The binder covers a surface on a bacterial four-helix bundle protein that runs from a loop near the start of the chain across neighboring helices, mixing exposed hydrophobic side chains with charged ones. All structures and binding effects described here are computed predictions, not measurements.

Target: MSTFNDYRNLEVWQRAMGIAKEIYCLTKSFPPSELYGLTSQMRRATVSIPANIAEGWGRRYTAEFIRFLRQANGSRTELETHLLLSAKIGLSKQERIQPLLTELHILGKRLLRLERTLKQKKNS

Starting binder, 93 residues: SIKKLIRKFLKKGGKKAVKAIKKLFKELKDDSFDEKTEKILIKQLSALFESPKASDRFADKLDKKIDSVDSPEEFAEAILDALNAVQVEMMYE

Co-folded model of the target and the binder:
């Protein structure tokens, strides 16, 4: 019905897609020995964030949407761990990953804010 | 005031409403504001104002919050809350 009423218009989804683009850019520079290591793990985690947001929206049920937003937040903290590890073991420079850590922090706050809106709707 | 101008244009929708909201961000702006958030919200508002139903609901929700906005962060939060609320209400309509 309305083109506005689409998961792709959610701020959290757009932000998560931007983060995923940056993770793919970052991991392009990782050595081939990491192809099935941190490159694979980071790409899987970052893709999972917007995928869970979209799936929760598509379930057409508020309690399920909240559940999938929490799963997206779990993937967010998993990706944060991979980013920190990549710097600790010398695959990334701290300066390169810091903007991504900031974006993940903002995304975490926005996921919680959307969850709060869903809970307020449920209670009214 | 700028808040009254925004109210006037919210009911009409379109580019005038977006321009008014951008002007309020400019009036509230300080150096600590997240410009990426503003950019994303302006893009979403442009899409929202193509839907009269979504526009009307957004205007009503923002109107309830706009008088208490004192910073760019509070303005961004008010817009985000209104957008989230409209999207939740219209989910599966």
């Amino acid at each position: 019905m309305s083109t506005f009423n689409d998961y792709r218009n959610l701020e959290v989804w757009q932000r998560a897609m931007g983060i995923a683009k940056e993770i793919y850019c970052l991991t392009k520079s990782f050595p081939p020995s990491e192809l099935y290591g941190l490159t694979s793990q980071m790409r899987r985690a970052t893709v999972s964030i917007p995928a869970n947001i979209a799936e929760g929206w598509g379930r057409r049920y508020t309690a399920e949407f909240i559940r999938f937003l929490r799963q997206a937040n779990g993937s967010r903290t998993e990706l944060e761990t991979h980013l920190l590890l990549s710097a600790k073991i010398g695959l990334s420079k701290q300066e390169r990953i810091q903007p991504l850590l900031t974006e993940l922090h903002i995304l975490g706050k926005r996921l919680l804010r959307l969850e709060r809106t869903l809970k307020q709707k449920k209670n009214s | 005031s700028i808040k009254k101008l925004i109210r006037k244009f919210l009911k009409k929708g379109g580019k005038k409403a977006v321009k008014a909201i951008k002007k309020l961000f400019k009036e509230l702006k300080d150096d600590s504001f997240d410009e990426k958030t503003e950019k994303i919200l302006i893009k979403q508002l442009s899409a929202l104002f193509e839907s009269p139903k979504a526009s009307d609901r957004f205007a009503d929700k923002l109107d309830k919050k706009i008088d208490s906005v004192d910073s760019p962060e509070e303005f961004a939060e008010a817009i985000l809350d209104a957008l989230n609320a409209v999207q939740v209400e219209m989910m599966y309509e």

Each trial makes swaps in the parent sequence, the best binder so far.

Problem. Binder Ile40 rests against target Glu11, Ala47 grazes Phe4 and Asn9, Gln87 contacts Phe4, Asn9, Leu10 and Trp57, and Tyr92 holds Arg60 and Tyr61. Estimate whether I40W, A47I, Q87R and Y92G improve, impair or maintain binding.

Solution. They likely impair it greatly. No reliable complex emerges. Added bulk and the lost tyrosine ring are both plausible causes.

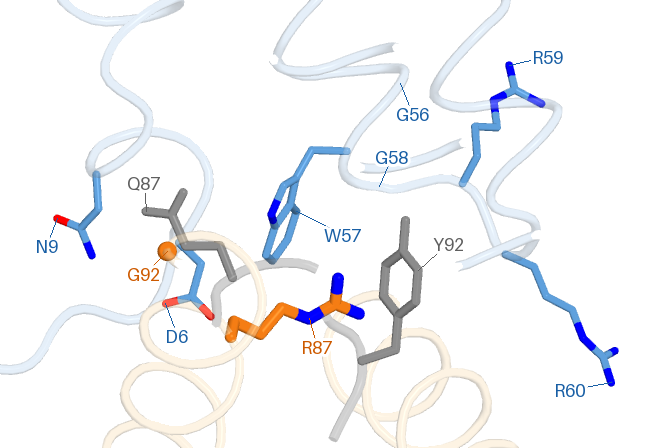
Q87R and Y92G near target Asn9, Trp57 and Arg60, with old side chains gray, new ones orange and target residues blue. Dashes in these pictures mark polar contacts in a single prediction; the text counts only contacts that most of the models share.

Problem. Binder Glu77 pairs with target Arg113, and Leu83 lies against Phe4. Would the E77D, L83R variant be preferred over the parent sequence?

Solution. Yes, it is predicted to bind better, and both swaps carry forward. Asp77 forms a salt bridge with target Arg110 while still touching Arg113. Arg83 keeps the Phe4 contact and hydrogen-bonds to the Asn9 backbone. Either swap could account for the gain.

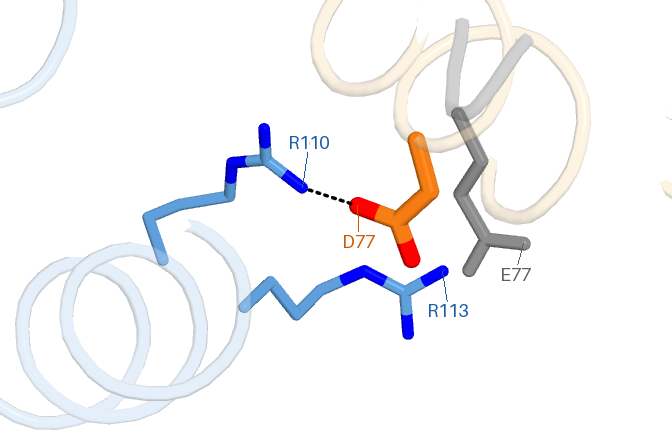
E77D beside target Arg110 and Arg113.

Problem. Binder Lys36 pairs with target Glu103, Ala47 brushes Phe4, Leu80 sits against Glu11 and Arg110, and Glu89 skims Lys121. Is the K36R, A47Y, L80M, E89V variant worse at binding?

Solution. Yes, far worse in the prediction, with no dependable placement. Tyrosine may crowd position 47, though that swap is not isolated.

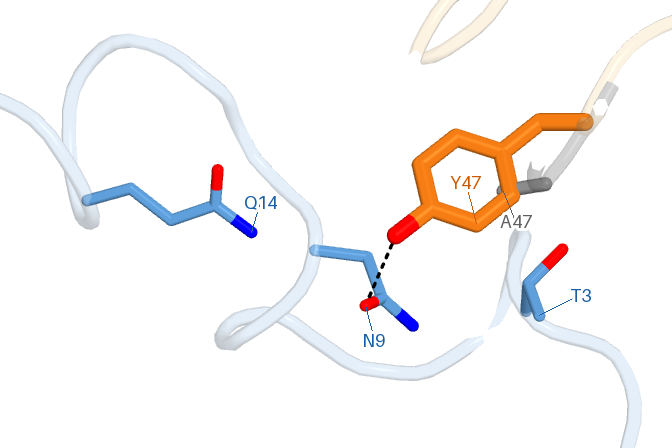
A47Y near target Thr3, Asn9 and Gln14.

Problem. Binder Thr37 grazes target Arg15, while Gln44 touches Glu11 and hydrogen-bonds to Gln14 and the Asn9 backbone. Do T37N and Q44E improve binding, or are they a liability?

Solution. They are a large predicted liability. Asn37 bonds to target Arg15, but Glu44 loses the backbone bond. Glutamate lacks glutamine's hydrogen-bond donor and may also repel target Glu11.

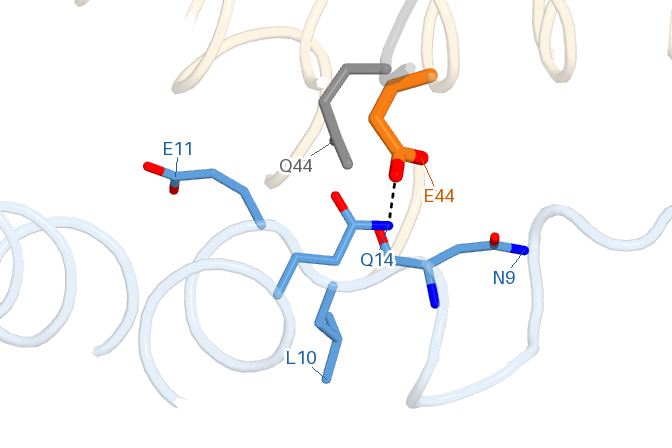
Q44E among target Asn9, Glu11 and Gln14.

Problem. Binder Leu48 meets target Phe4, and Asn84 meets Leu114. How would L48M and N84Y change the interaction?

Solution. They are expected to weaken it. Met48 retains its contact and Tyr84 adds target Glu11 and Thr117, but binder Glu73 loses its salt bridge to Lys109. The larger ring may shift the helix.

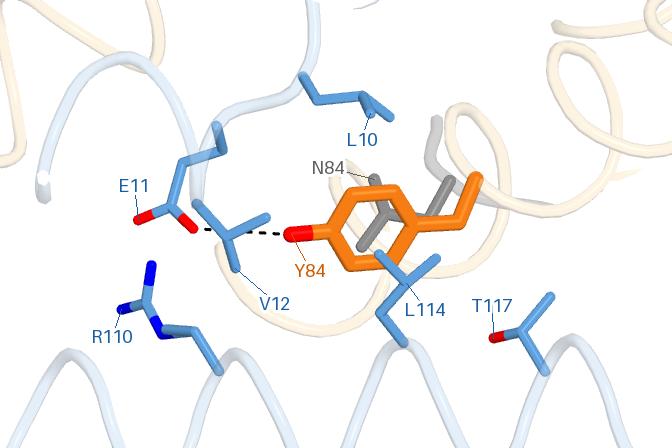
N84Y near target Glu11, Leu114 and Thr117.

Problem. Binder Glu50 brushes target Thr3, Ala54 touches Phe4, Glu73 pairs with Lys109, and Arg83 contacts Phe4 and Asn9. Estimate the effect of E50R, A54G, E73K and R83L.

Solution. They likely impair binding. Binder positions 50, 54 and 73 disengage, and Leu83 keeps only target Phe4. Turning an acid into a base beside target Lys109 plausibly contributes.

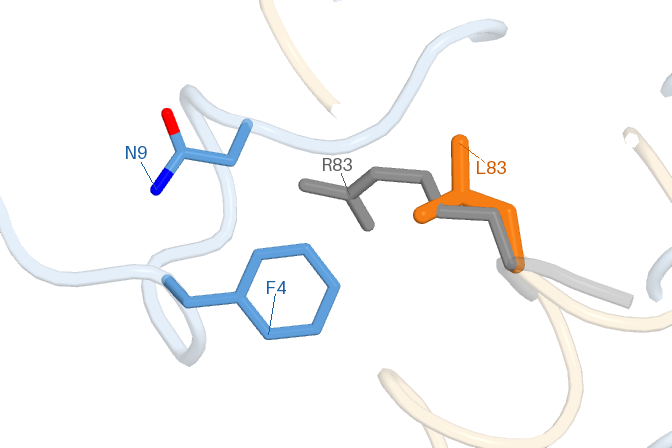
R83L beside target Phe4 and Asn9.

Problem. Neither Phe25 nor Ser51 of the binder touches the target consistently. Would the F25L, S51D variant be preferred?

Solution. Yes, its modelled binding is better, and it becomes the parent sequence. Leu25 stays off the interface and Asp51 only grazes target Phe4, so the contacts do not explain the gain.

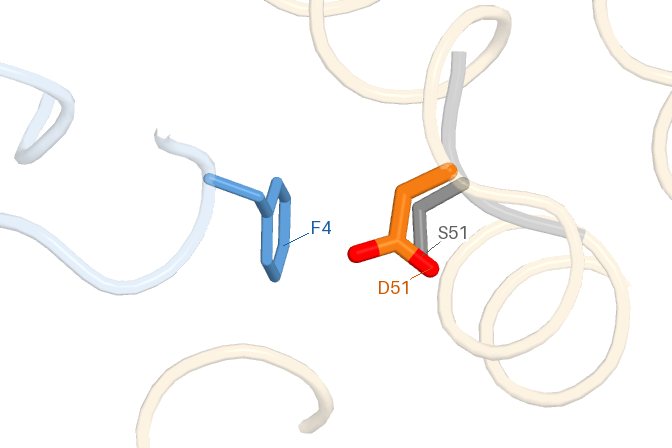
S51D near target Phe4.

Problem. Binder Leu48 and Arg83 both touch target Phe4, and Arg83 bonds to the Asn9 backbone. Is the L48F, R83Y variant worse at binding?

Solution. Yes, it is predicted to be much worse. Phe48 still meets target Phe4, while Tyr83 keeps the backbone bond but loses Phe4. The added rings may fit this space poorly.

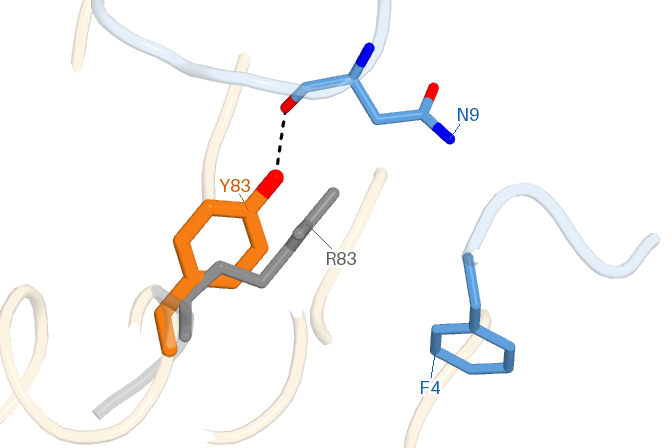
R83Y beside target Phe4 and Asn9.

Problem. Binder Thr37 skims target Arg15, and Leu80 rests against Glu11 and Arg110. Do T37S and L80Y improve binding, or are they a liability?

Solution. They are a major liability in the model. Ser37 bonds to target Arg15 and Tyr80 keeps leucine's partners, but binder Asp81 loses its salt bridge to Arg110, perhaps displaced by the ring.

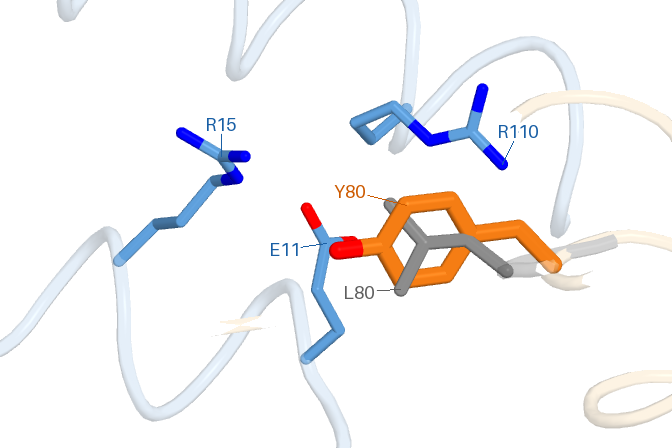
L80Y among target Glu11, Arg15 and Arg110.

Problem. Binder Asp34 grazes target Ile106, while Asp77 pairs with Arg110 and touches Arg113. How would D34L and D77Y change the interaction?

Solution. They would likely weaken it. Leu34 makes no lasting contact. Tyr77 leans on target Arg110 but cannot form a salt bridge, probably a cost on this positive patch.

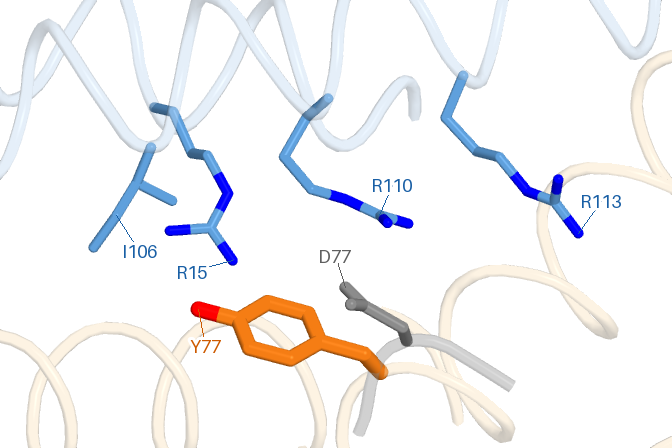
D77Y near target Ile106, Arg110 and Arg113.

Problem. Binder Leu48 touches target Phe4, and Glu50 now has no stable partner. Estimate the effect of L48M and E50Q.

Solution. They likely impair binding severely. Met48 keeps its contact and Gln50 stays free, yet binder Asp77 and Asp81 lose their salt bridges to target Arg110. Local contacts do not explain this distant change.

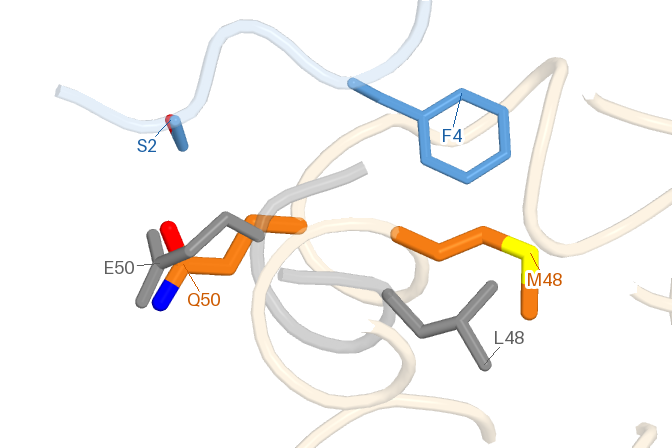
L48M and E50Q near target Ser2 and Phe4.

Problem. Binder Lys36 contacts target Glu22 and Glu103, Ala54 meets Phe4, Leu80 meets Glu11 and Arg110, and Glu89 brushes Lys121. Would the K36E, A54I, L80K, E89D variant be preferred?

Solution. No, the parent sequence is predicted to bind far better. The variant cannot be placed with confidence. Repulsion may contribute, since Glu36 would face target acids and Lys80 a target arginine.

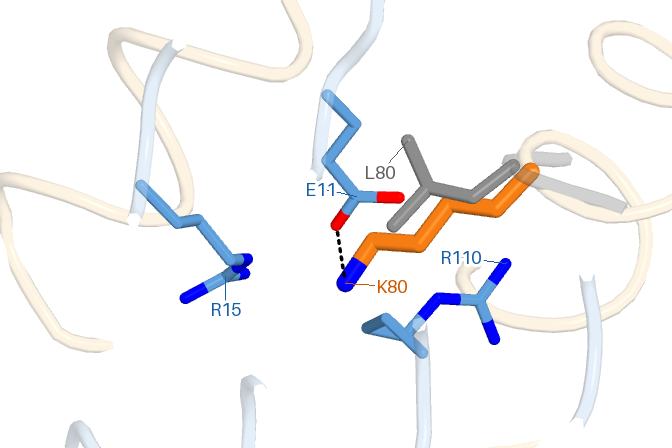
L80K among target Glu11, Arg15 and Arg110.

Problem. Binder Lys43 lies along target Gln14, Glu50 is free, Ala54 touches Phe4, and Glu89 skims Lys121. Is the K43L, E50Q, A54V, E89L variant worse at binding?

Solution. Yes, far worse by prediction, and its placement is uncertain. Valine may crowd target Phe4, but no single swap can be blamed.

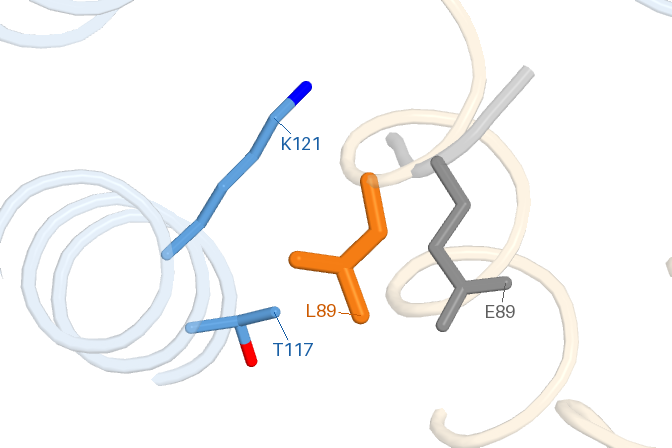
E89L near target Thr117 and Lys121.

Problem. Binder Glu50 has no regular partner, and Tyr92 now only brushes target Arg60 and Tyr61. Do E50S and Y92H improve binding, or are they a liability?

Solution. They are a predicted liability. Ser50 remains unengaged and His92 gains a hydrogen bond to the target's Arg60 backbone, leaving the decline unexplained.

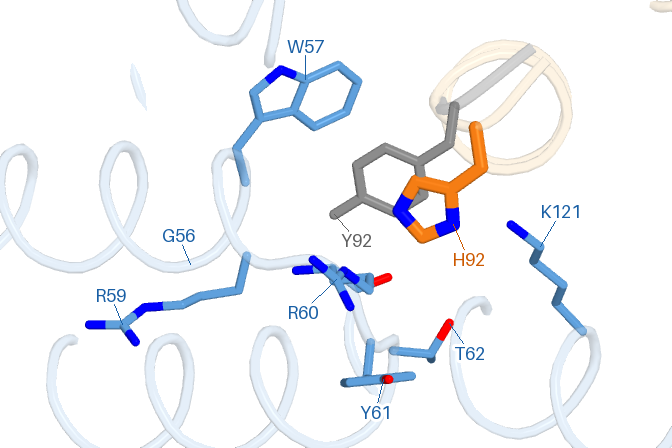
Y92H near target Arg60, Tyr61 and Thr62.

Problem. Binder Lys36 pairs with target Glu22 and touches Glu103, while Ala54 meets Phe4. How would K36A and A54M change the interaction?

Solution. They are expected to weaken it sharply. Ala36 hardly reaches target Glu103, and Met54 only grazes Phe4. Alanine may be too short at 36, and methionine too long at 54.

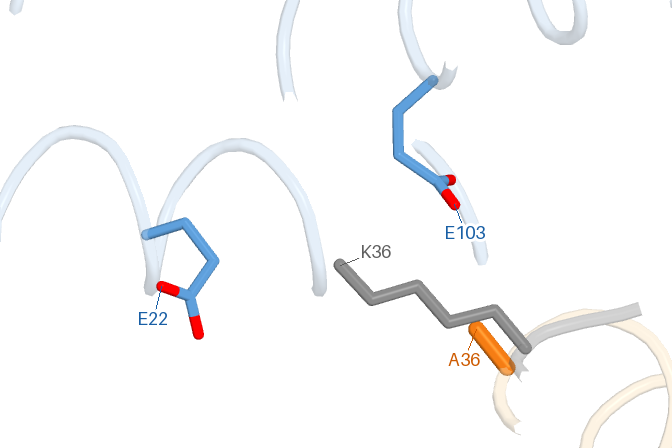
K36A near target Glu22 and Glu103.

Problem. Binder Asp77 engages target Arg110 and Arg113, and Met90 touches Phe4. Estimate the effect of D77I and M90I.

Solution. They likely impair binding greatly. Ile90 keeps its contact, but Ile77 merely brushes target Arg113, and binder Glu73 separates from Lys109. Losing the acid at 77 is again a plausible cause.

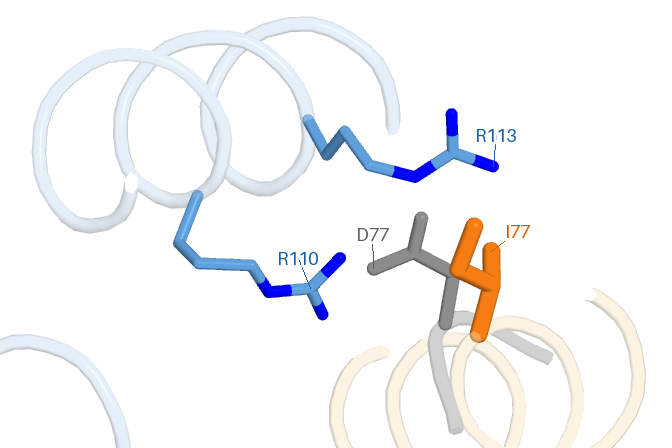
D77I beside target Arg110 and Arg113.

Problem. Binder Phe9 is off the interface, Asp34 grazes target Ile106, Lys36 contacts Glu22 and Glu103, and Lys43 touches Gln14. Would the F9L, D34T, K36L, K43S variant be preferred?

Solution. Yes, it is predicted to bind better, and all four swaps are kept. Leu9 stays clear, Thr34 hydrogen-bonds to target Glu103, Ser43 bonds to Gln14, and Leu36 nestles against Arg15, Gly18 and Glu103. Together these may outweigh the lost Glu22 salt bridge and binder Arg83's lost bond to Asn9.

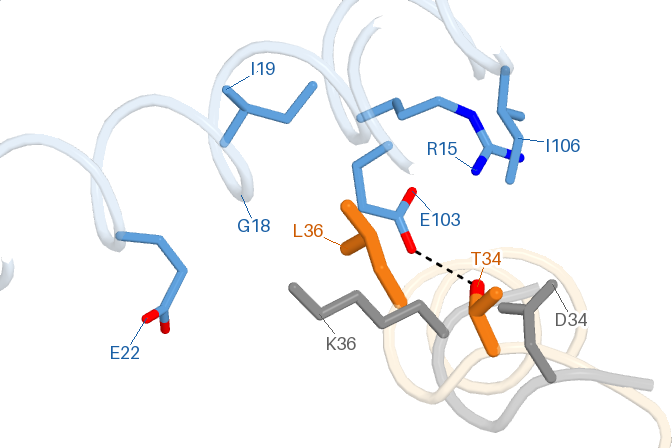
K36L and D34T near target Arg15, Gly18, Glu22 and Glu103.

This variant is the best overall, with a confidently modelled interface and far better predicted binding than the start.

Final binder: SIKKLIRKLLKKGGKKAVKAIKKLLKELKDDSFTELTEKILISQLSALFEDPKASDRFADKLDKKIDSVDSPEEFADAILDARNAVQVEMMYE

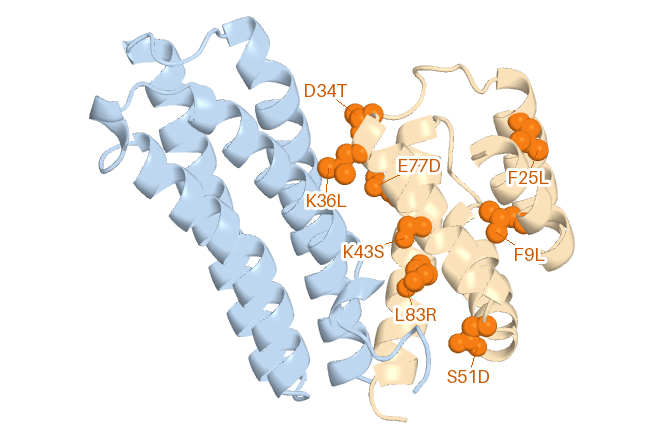
The final complex, with the target pale blue, the binder pale orange and side chains that differ from the start as orange spheres.

The predictions favor a close fit around target Phe4, supplied by binder Leu48, a small Ala54, Arg83, Val86, Gln87 and Met90. Binder Val88 and Met91 add hydrophobic contact with target Leu118, Trp57 and Phe65. Opposite target Lys109, Arg110 and Arg113, the predictions favor acids at binder positions 73, 77 and 81, with leucine at 80. Along target Asn9, Gln14, Arg15 and Glu103, they favor neutral hydrogen-bonding side chains at 34, 37, 43 and 44, with leucine at 36.

They disfavor designs that remove those acids, put glutamate at 44, enlarge 47 or 54, or introduce aromatic rings at 48, 80, 83 or 84. Because swaps always came in groups, each of these preferences is an inference.